Q: The target is a bacterial DUF1971 domain-containing protein: MVLPYCSTPIFDEVTLPAALRSEHHTKAGVWGVIRVIEGRLKLTYLDPASEVILTPERSGLVLPEQPHFVEPLGAMRMQVDFYDQQPSL

The starting minibinder is: SLKELLRIMKEFFKGKPKEFRKRIDVLERIFKERDPGQEKKFGEKFQEFLDFAVKKISVKAFLKFKNKVVEVYLDWLQSIPEERRARRQ

The predicted pose of the binder on its target:
Amino acid sequence: MVLPYCSTPIFDEVTLPAALRSEHHTKAGVWGVIRVIEGRLKLTYLDPASEVILTPERSGLVLPEQPHFVEPLGAMRMQVDFYDQQPSL
Amino acid sequence: SLKELLRIMKEFFKGKPKEFRKRIDVLERIFKERDPGQEKKFGEKFQEFLDFAVKKISVKAFLKFKNKVVEVYLDWLQSIPEERRARRQ
């Protein structure tokens, strides 16, 4: 099992940083797994355009340098786990 | 960088109740110790700080603080793999 090297703080719909709600990407060599603890979070990828609703049962994978952003769908809590290699989902 | 993060936190909470400074001092100690697992320890205490601050200051003040510091912290988290490789050189 591949383990993350670190994780973000836990964010909710109030504390989620503005930078994550607008288009951004991880640095080269960094994967992210967006994990929802409670509620729902919409993950939007830009190239190619697509979206997925994340829940406690469905995490979102972000590849190195992949443009994306997230939007809370009501009250929610979430965290991002960072990996320095491709994670095992 | 964590140094920049700590500087911003110290400035933001200058003159505030001393419990804020006590918590920032813990973070600074973790930064200065440079022990294995520093990143995890710092992350745990940083989360505790955010949880404390969101309950103790106005939403407007917390969002200003968050917008300034969390981007610096997220940038650092993504730099860890590159920084670890550089130390091995």

None of these binders has been made or tested, so all structures and outcomes are predictions.

Does the binder variant F62G+E71D improve binding to the target?

A: No; predicted binding is neither better nor worse, so the starting design remains the parent. In binder helix 4, glycine gives up F62's contact with target T15, while D71, like E71, only grazes the target. That phenyl ring seems dispensable here.

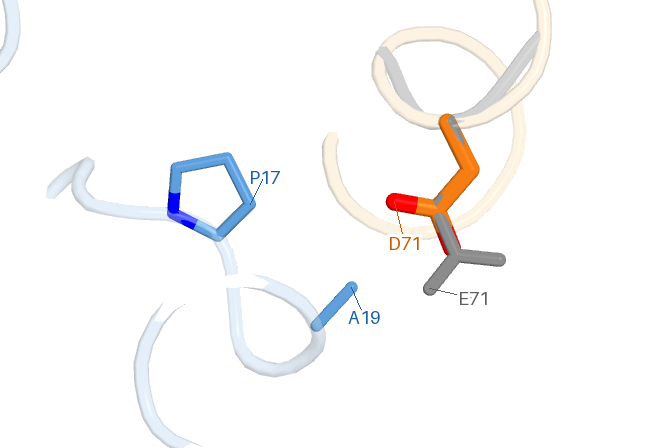
E71D beside target P17 and A19, with the old side chain gray, the new one orange and target residues blue. Each close-up shows one of several predicted models, with close polar atoms joined by dashes; some don't hold up in repeat predictions, and the text doesn't count them.

Q: How would binding shift if the binder took on V59L+R84K?

A: It would probably not shift, according to the prediction, so the parent stays. In helix 4, L59 reaches target V14, which the shorter valine does not steadily touch, and K84 loses arginine's faint contact with target Y5.

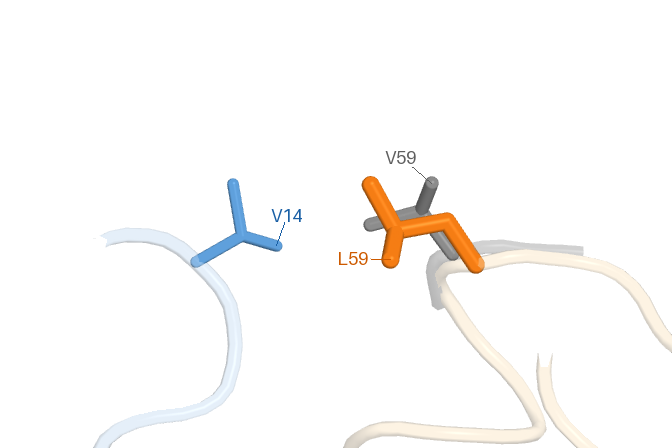
V59L beside target V14.

Q: Would you keep K66R+N67I or drop it?

A: Either way; modelled binding doesn't shift, and the parent stands. Binder K66, in helix 4, hydrogen-bonds to the target backbone at V14, T15 and L16, whereas arginine keeps only the T15 bond. I67 loses a glancing contact with target A18. The lost interactions appear to matter little.

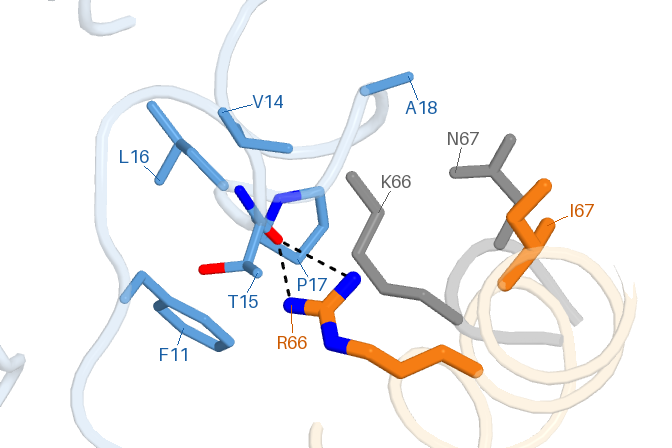
K66R+N67I with target F11 and V14 through A18.

Q: True or false: N67I+P81F would boost affinity.

A: False; predicted affinity falls sharply, so the pair is dropped. Binder P81, late in helix 4, rests against target Y5 and D84, but the variant cannot be placed reliably on the target. Since N67I is tolerated alongside K66R, the likelier cause is swapping compact, rigid proline for a bulky aromatic.

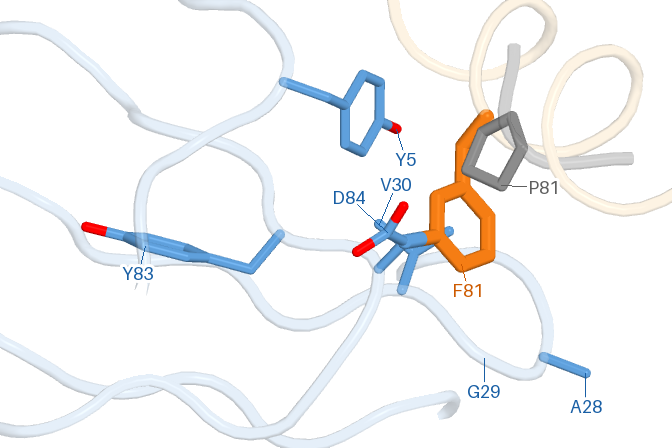
P81F with nearby target residues, including Y5, V30 and D84.

Q: If the Y73Q variant were made, would it lose grip on the target?

A: Yes, its predicted grip loosens drastically, so tyrosine stays. Binder Y73, in helix 4, lies against target P9, and with glutamine no convincing complex emerges. Aromatic rings stack well on proline, and a flexible amide probably cannot replace that surface.

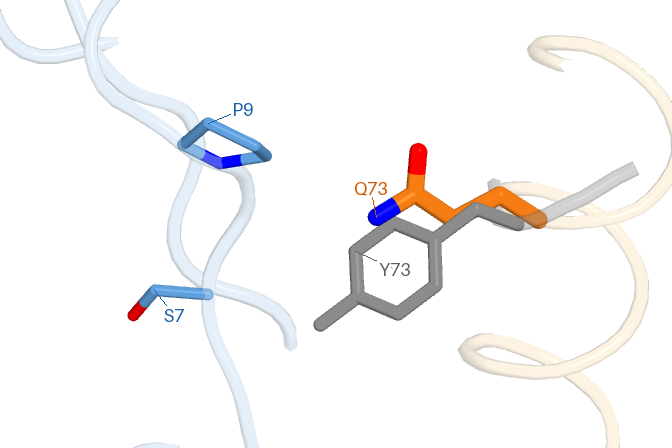
Y73Q with target S7 and P9.

Q: Does V70M represent an improvement in binding?

A: Yes, a predicted improvement, and it becomes the parent. In helix 4, valine contacts target F11 and P17; methionine keeps both and adds target P9. Its longer, flexible side chain probably fills this nonpolar patch more completely.

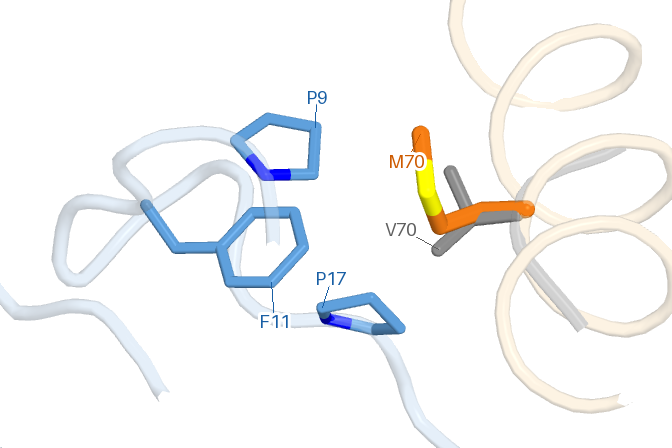
V70M with target P9, F11 and P17.

Q: How would binding shift with Y73V?

A: It is predicted to weaken greatly, so the parent stays. Tyrosine's contact with target P9 gives way to a complex with no dependable arrangement. Valine is nonpolar yet fails as glutamine does, suggesting that this position needs the ring's reach or flat face.

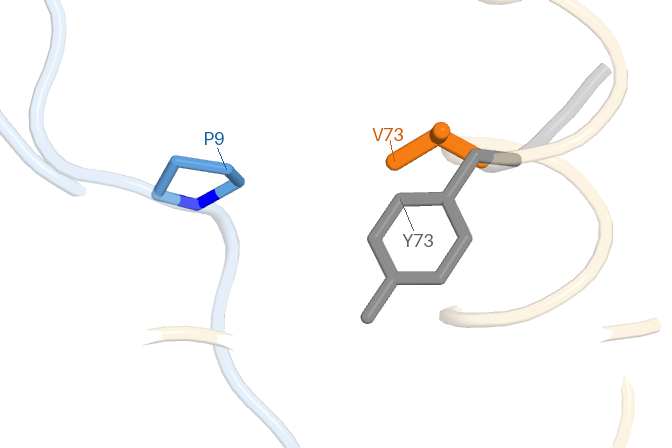
Y73V beside target P9.

Q: Would you keep or drop D75Q+L77I?

A: Either way; computed binding holds level, and neither substitution is carried forward. In helix 4, Q75 loses aspartate's salt bridge to target K27. I77 retains the backbone hydrogen bond to target Y5 and contacts with C6 and F82, trading packing against T8 for Y5. Elsewhere, binder L74 and Q78 lose target T8 and F82 respectively, while helix 3 gains contacts with target P9 and I10, perhaps compensating.

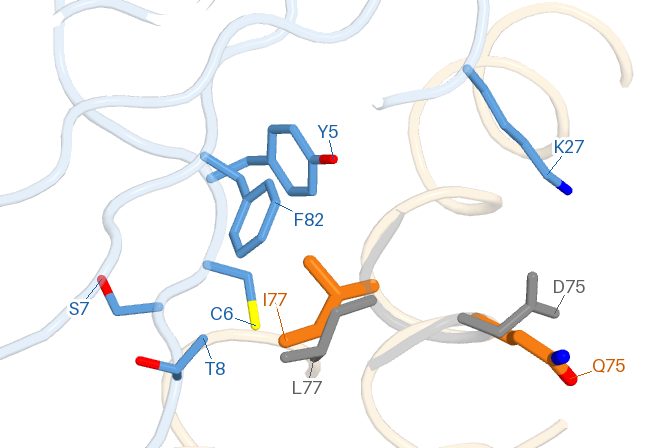
D75Q+L77I with target Y5 through T8, K27 and F82.

Q: True or false: M70L+L74Y would raise affinity.

A: False; predicted affinity goes down, and the parent stays. In helix 4, L70 loses methionine's contact with target P9. Y74 keeps leucine's contacts with target T8 and L20 and adds F82, and helix 3 again gains contacts. Leucine's shorter reach or tyrosine's polar bulk could be responsible.

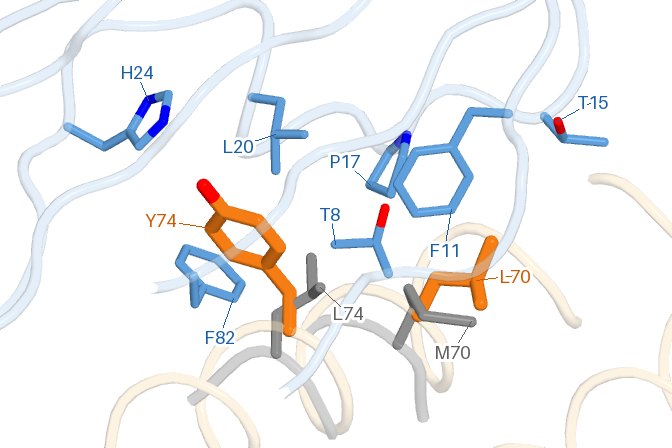
M70L+L74Y with target residues including T8, F11, P17, L20 and F82.

Q: Would a V59E+K66N variant lose grip?

A: No, its predicted grip tightens greatly, making it the new parent. In the V70M parent, K66 only brushes target T15, whereas the shorter asparagine hydrogen-bonds to that residue's backbone. E59 makes a faint new contact with target V14. In helix 3, binder F46 and Q47 regain target P9, and Q47 bonds to the backbone of target I10, but those contacts also appear in variants that bring no gain. The N66 bond is a plausible contributor, though neither substitution is isolated.

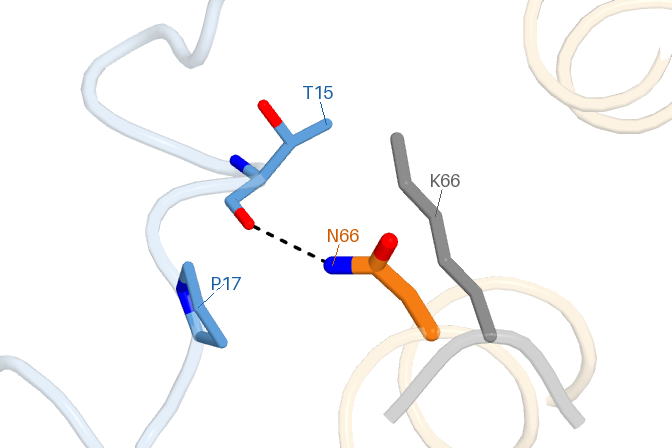
K66N with target T15 and P17.

Q: Does V69A+W76Y improve binding?

A: Yes, modelled binding improves, and this becomes the parent. Neither helix 4 position steadily touches the target before or after, but binder E59 now settles against target V14, and binder F62 against target T15. The smaller side chains may let the helix seat better, although the contacts don't show how.

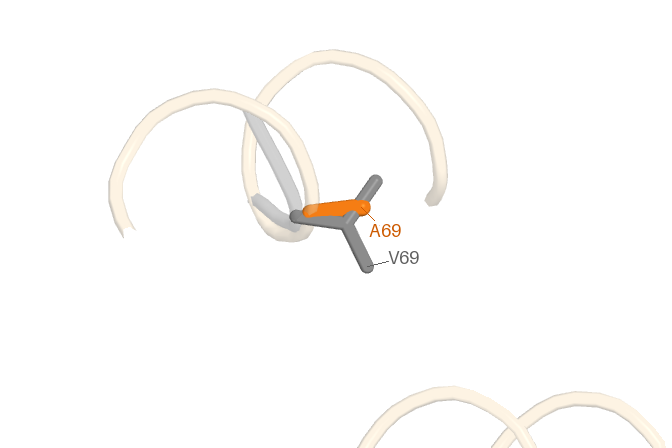
V69A, with no target residue close enough to draw.

Q: How would binding shift if the binder took on Y73M+I80F?

A: It is expected to weaken severely, so the parent stays. M73 loses tyrosine's contact with target P9. Further along helix 4, F80 touches only target Y5, where isoleucine also meets C6, and binder L74 loses target T8. Earlier variants make the missing tyrosine a strong suspect, though I80F may contribute.

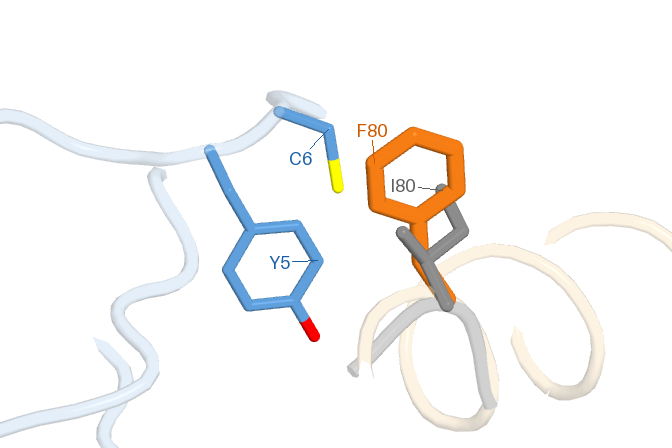
I80F with target Y5 and C6.

Q: Would you keep Y73Q+Q78V or drop it?

A: Drop it; predicted binding suffers badly. In the parent, Y73 covers target P9, while Q78, also in helix 4, lies against target T26, K27 and F82 and bonds to K27's backbone. The variant has no trustworthy placement. Y73Q alone does similar damage in the starting design, so Q78V's effect is unknown.

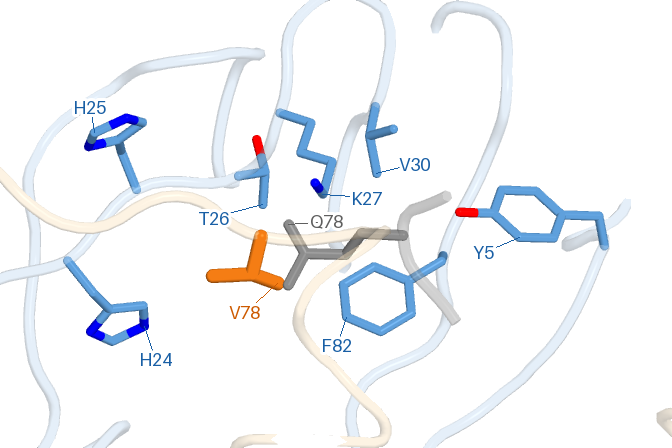
Q78V, laid onto the parent's pose, with target residues including T26, K27 and F82.

Q: True or false: F62N+N66G would boost affinity.

A: False; computed affinity drops steeply, and the parent stands. Target T15 loses both the packing from binder F62 and the hydrogen bond from N66, leaving G66 just skimming target P17. Binder L63 also loses target V14. Since removing F62's ring is tolerated in the starting design, N66G seems the likelier cause, and glycine may also destabilize the helix.

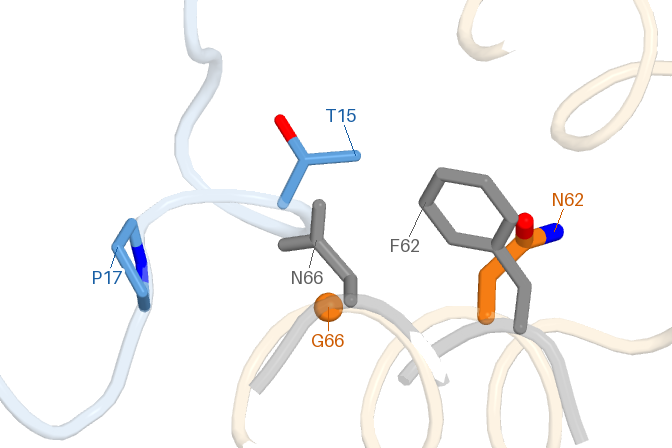
F62N+N66G with target T15 and P17.

Q: If L77R were made, would it lose grip?

A: Yes, its modelled grip loosens greatly, so leucine stays. Arginine keeps the backbone bond to target Y5 and contacts with C6 and F82, but loses T8. The variant with I77 loses that contact without penalty, so the problem is more likely a long, charged side chain in a largely nonpolar site.

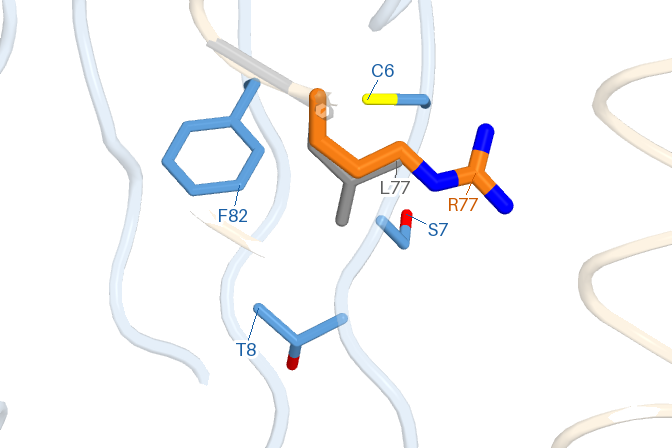
L77R with target C6, S7, T8 and F82.

Q: Is L77V+P81K an improvement?

A: No, a predicted regression, so the parent stays. Binder V77 and L74 both lose target T8, while K81 keeps target D84 but loses Y5. New contacts from binder L63, Y73 and Q78 to target T15, S7 and V30 respectively do not compensate. Reduced nonpolar packing may explain this, with either substitution responsible.

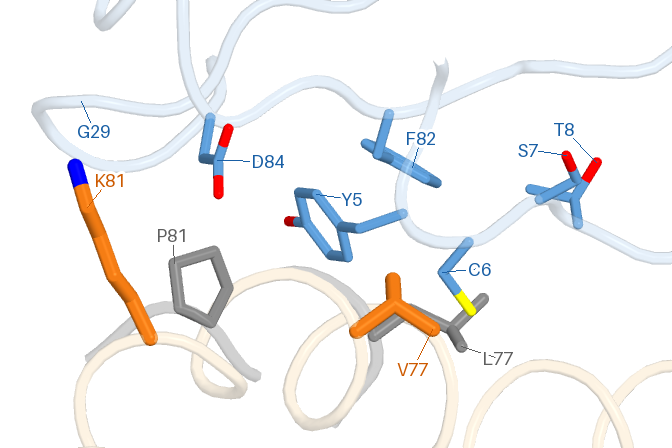
L77V+P81K with target residues including Y5, C6, T8, F82 and D84.

Q: How would binding shift with F31Y+R84K?

A: No real shift is predicted, and the parent stays. Binder position 31, in helix 2, has no stable target contact with either ring. K84 again loses only a light touch on target Y5.

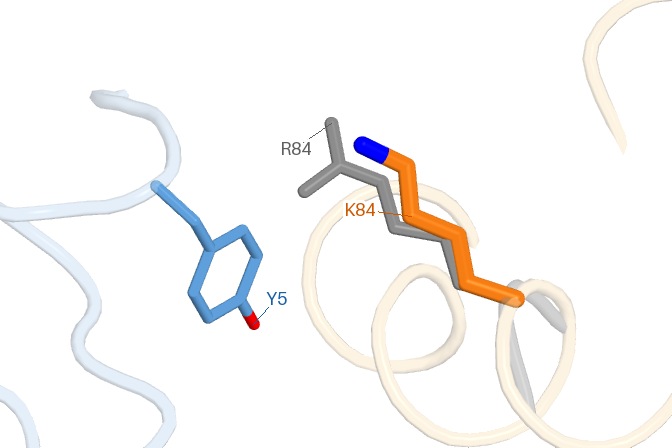
R84K beside target Y5.

Q: Which design comes out best overall?

A: The one carrying V59E+K66N+V69A+V70M+W76Y, which has a confidently modelled interface and is predicted to bind far better than the start: SLKELLRIMKEFFKGKPKEFRKRIDVLERIFKERDPGQEKKFGEKFQEFLDFAVKKISEKAFLKFNNKAMEVYLDYLQSIPEERRARRQ

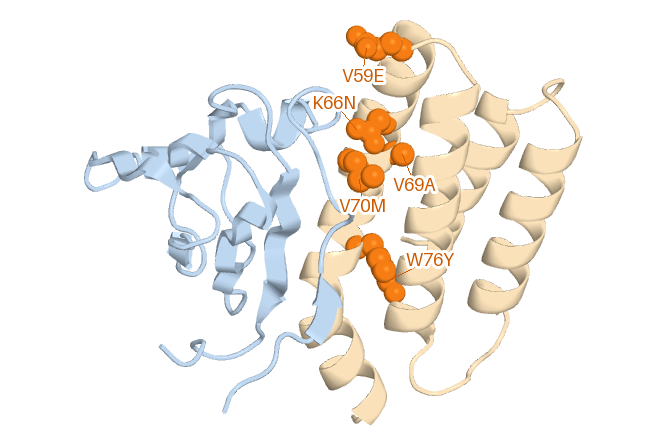
The final complex, with the target pale blue, the binder pale orange and side chains that differ from the start as orange spheres.

Q: What does this target want from a binder?

A: The predictions favor close nonpolar packing from helix 4, supported by hydrogen bonds to the target backbone. Around target P9, they favor an aromatic tyrosine at binder position 73 and a long, flexible methionine at 70, which also covers target F11 and P17. Binder F46, Q47 and L50 meet the same proline from helix 3.

Toward target Y5, C6 and F82, they favor leucine or isoleucine at binder position 77, with nonpolar L74, I80 and compact P81 retained, although evidence for those three comes from paired substitutions. Near target V14 and T15, they favor E59 together with N66, a short hydrogen-bond donor. The smaller A69 and Y76 help as a pair, apparently indirectly, while binder positions 31, 71, 75 and 84 seem to tolerate the modest changes tried.

The predictions argue against replacing Y73, putting arginine at 77, swapping P81 for a large side chain, or introducing M70L+L74Y or F62N+N66G.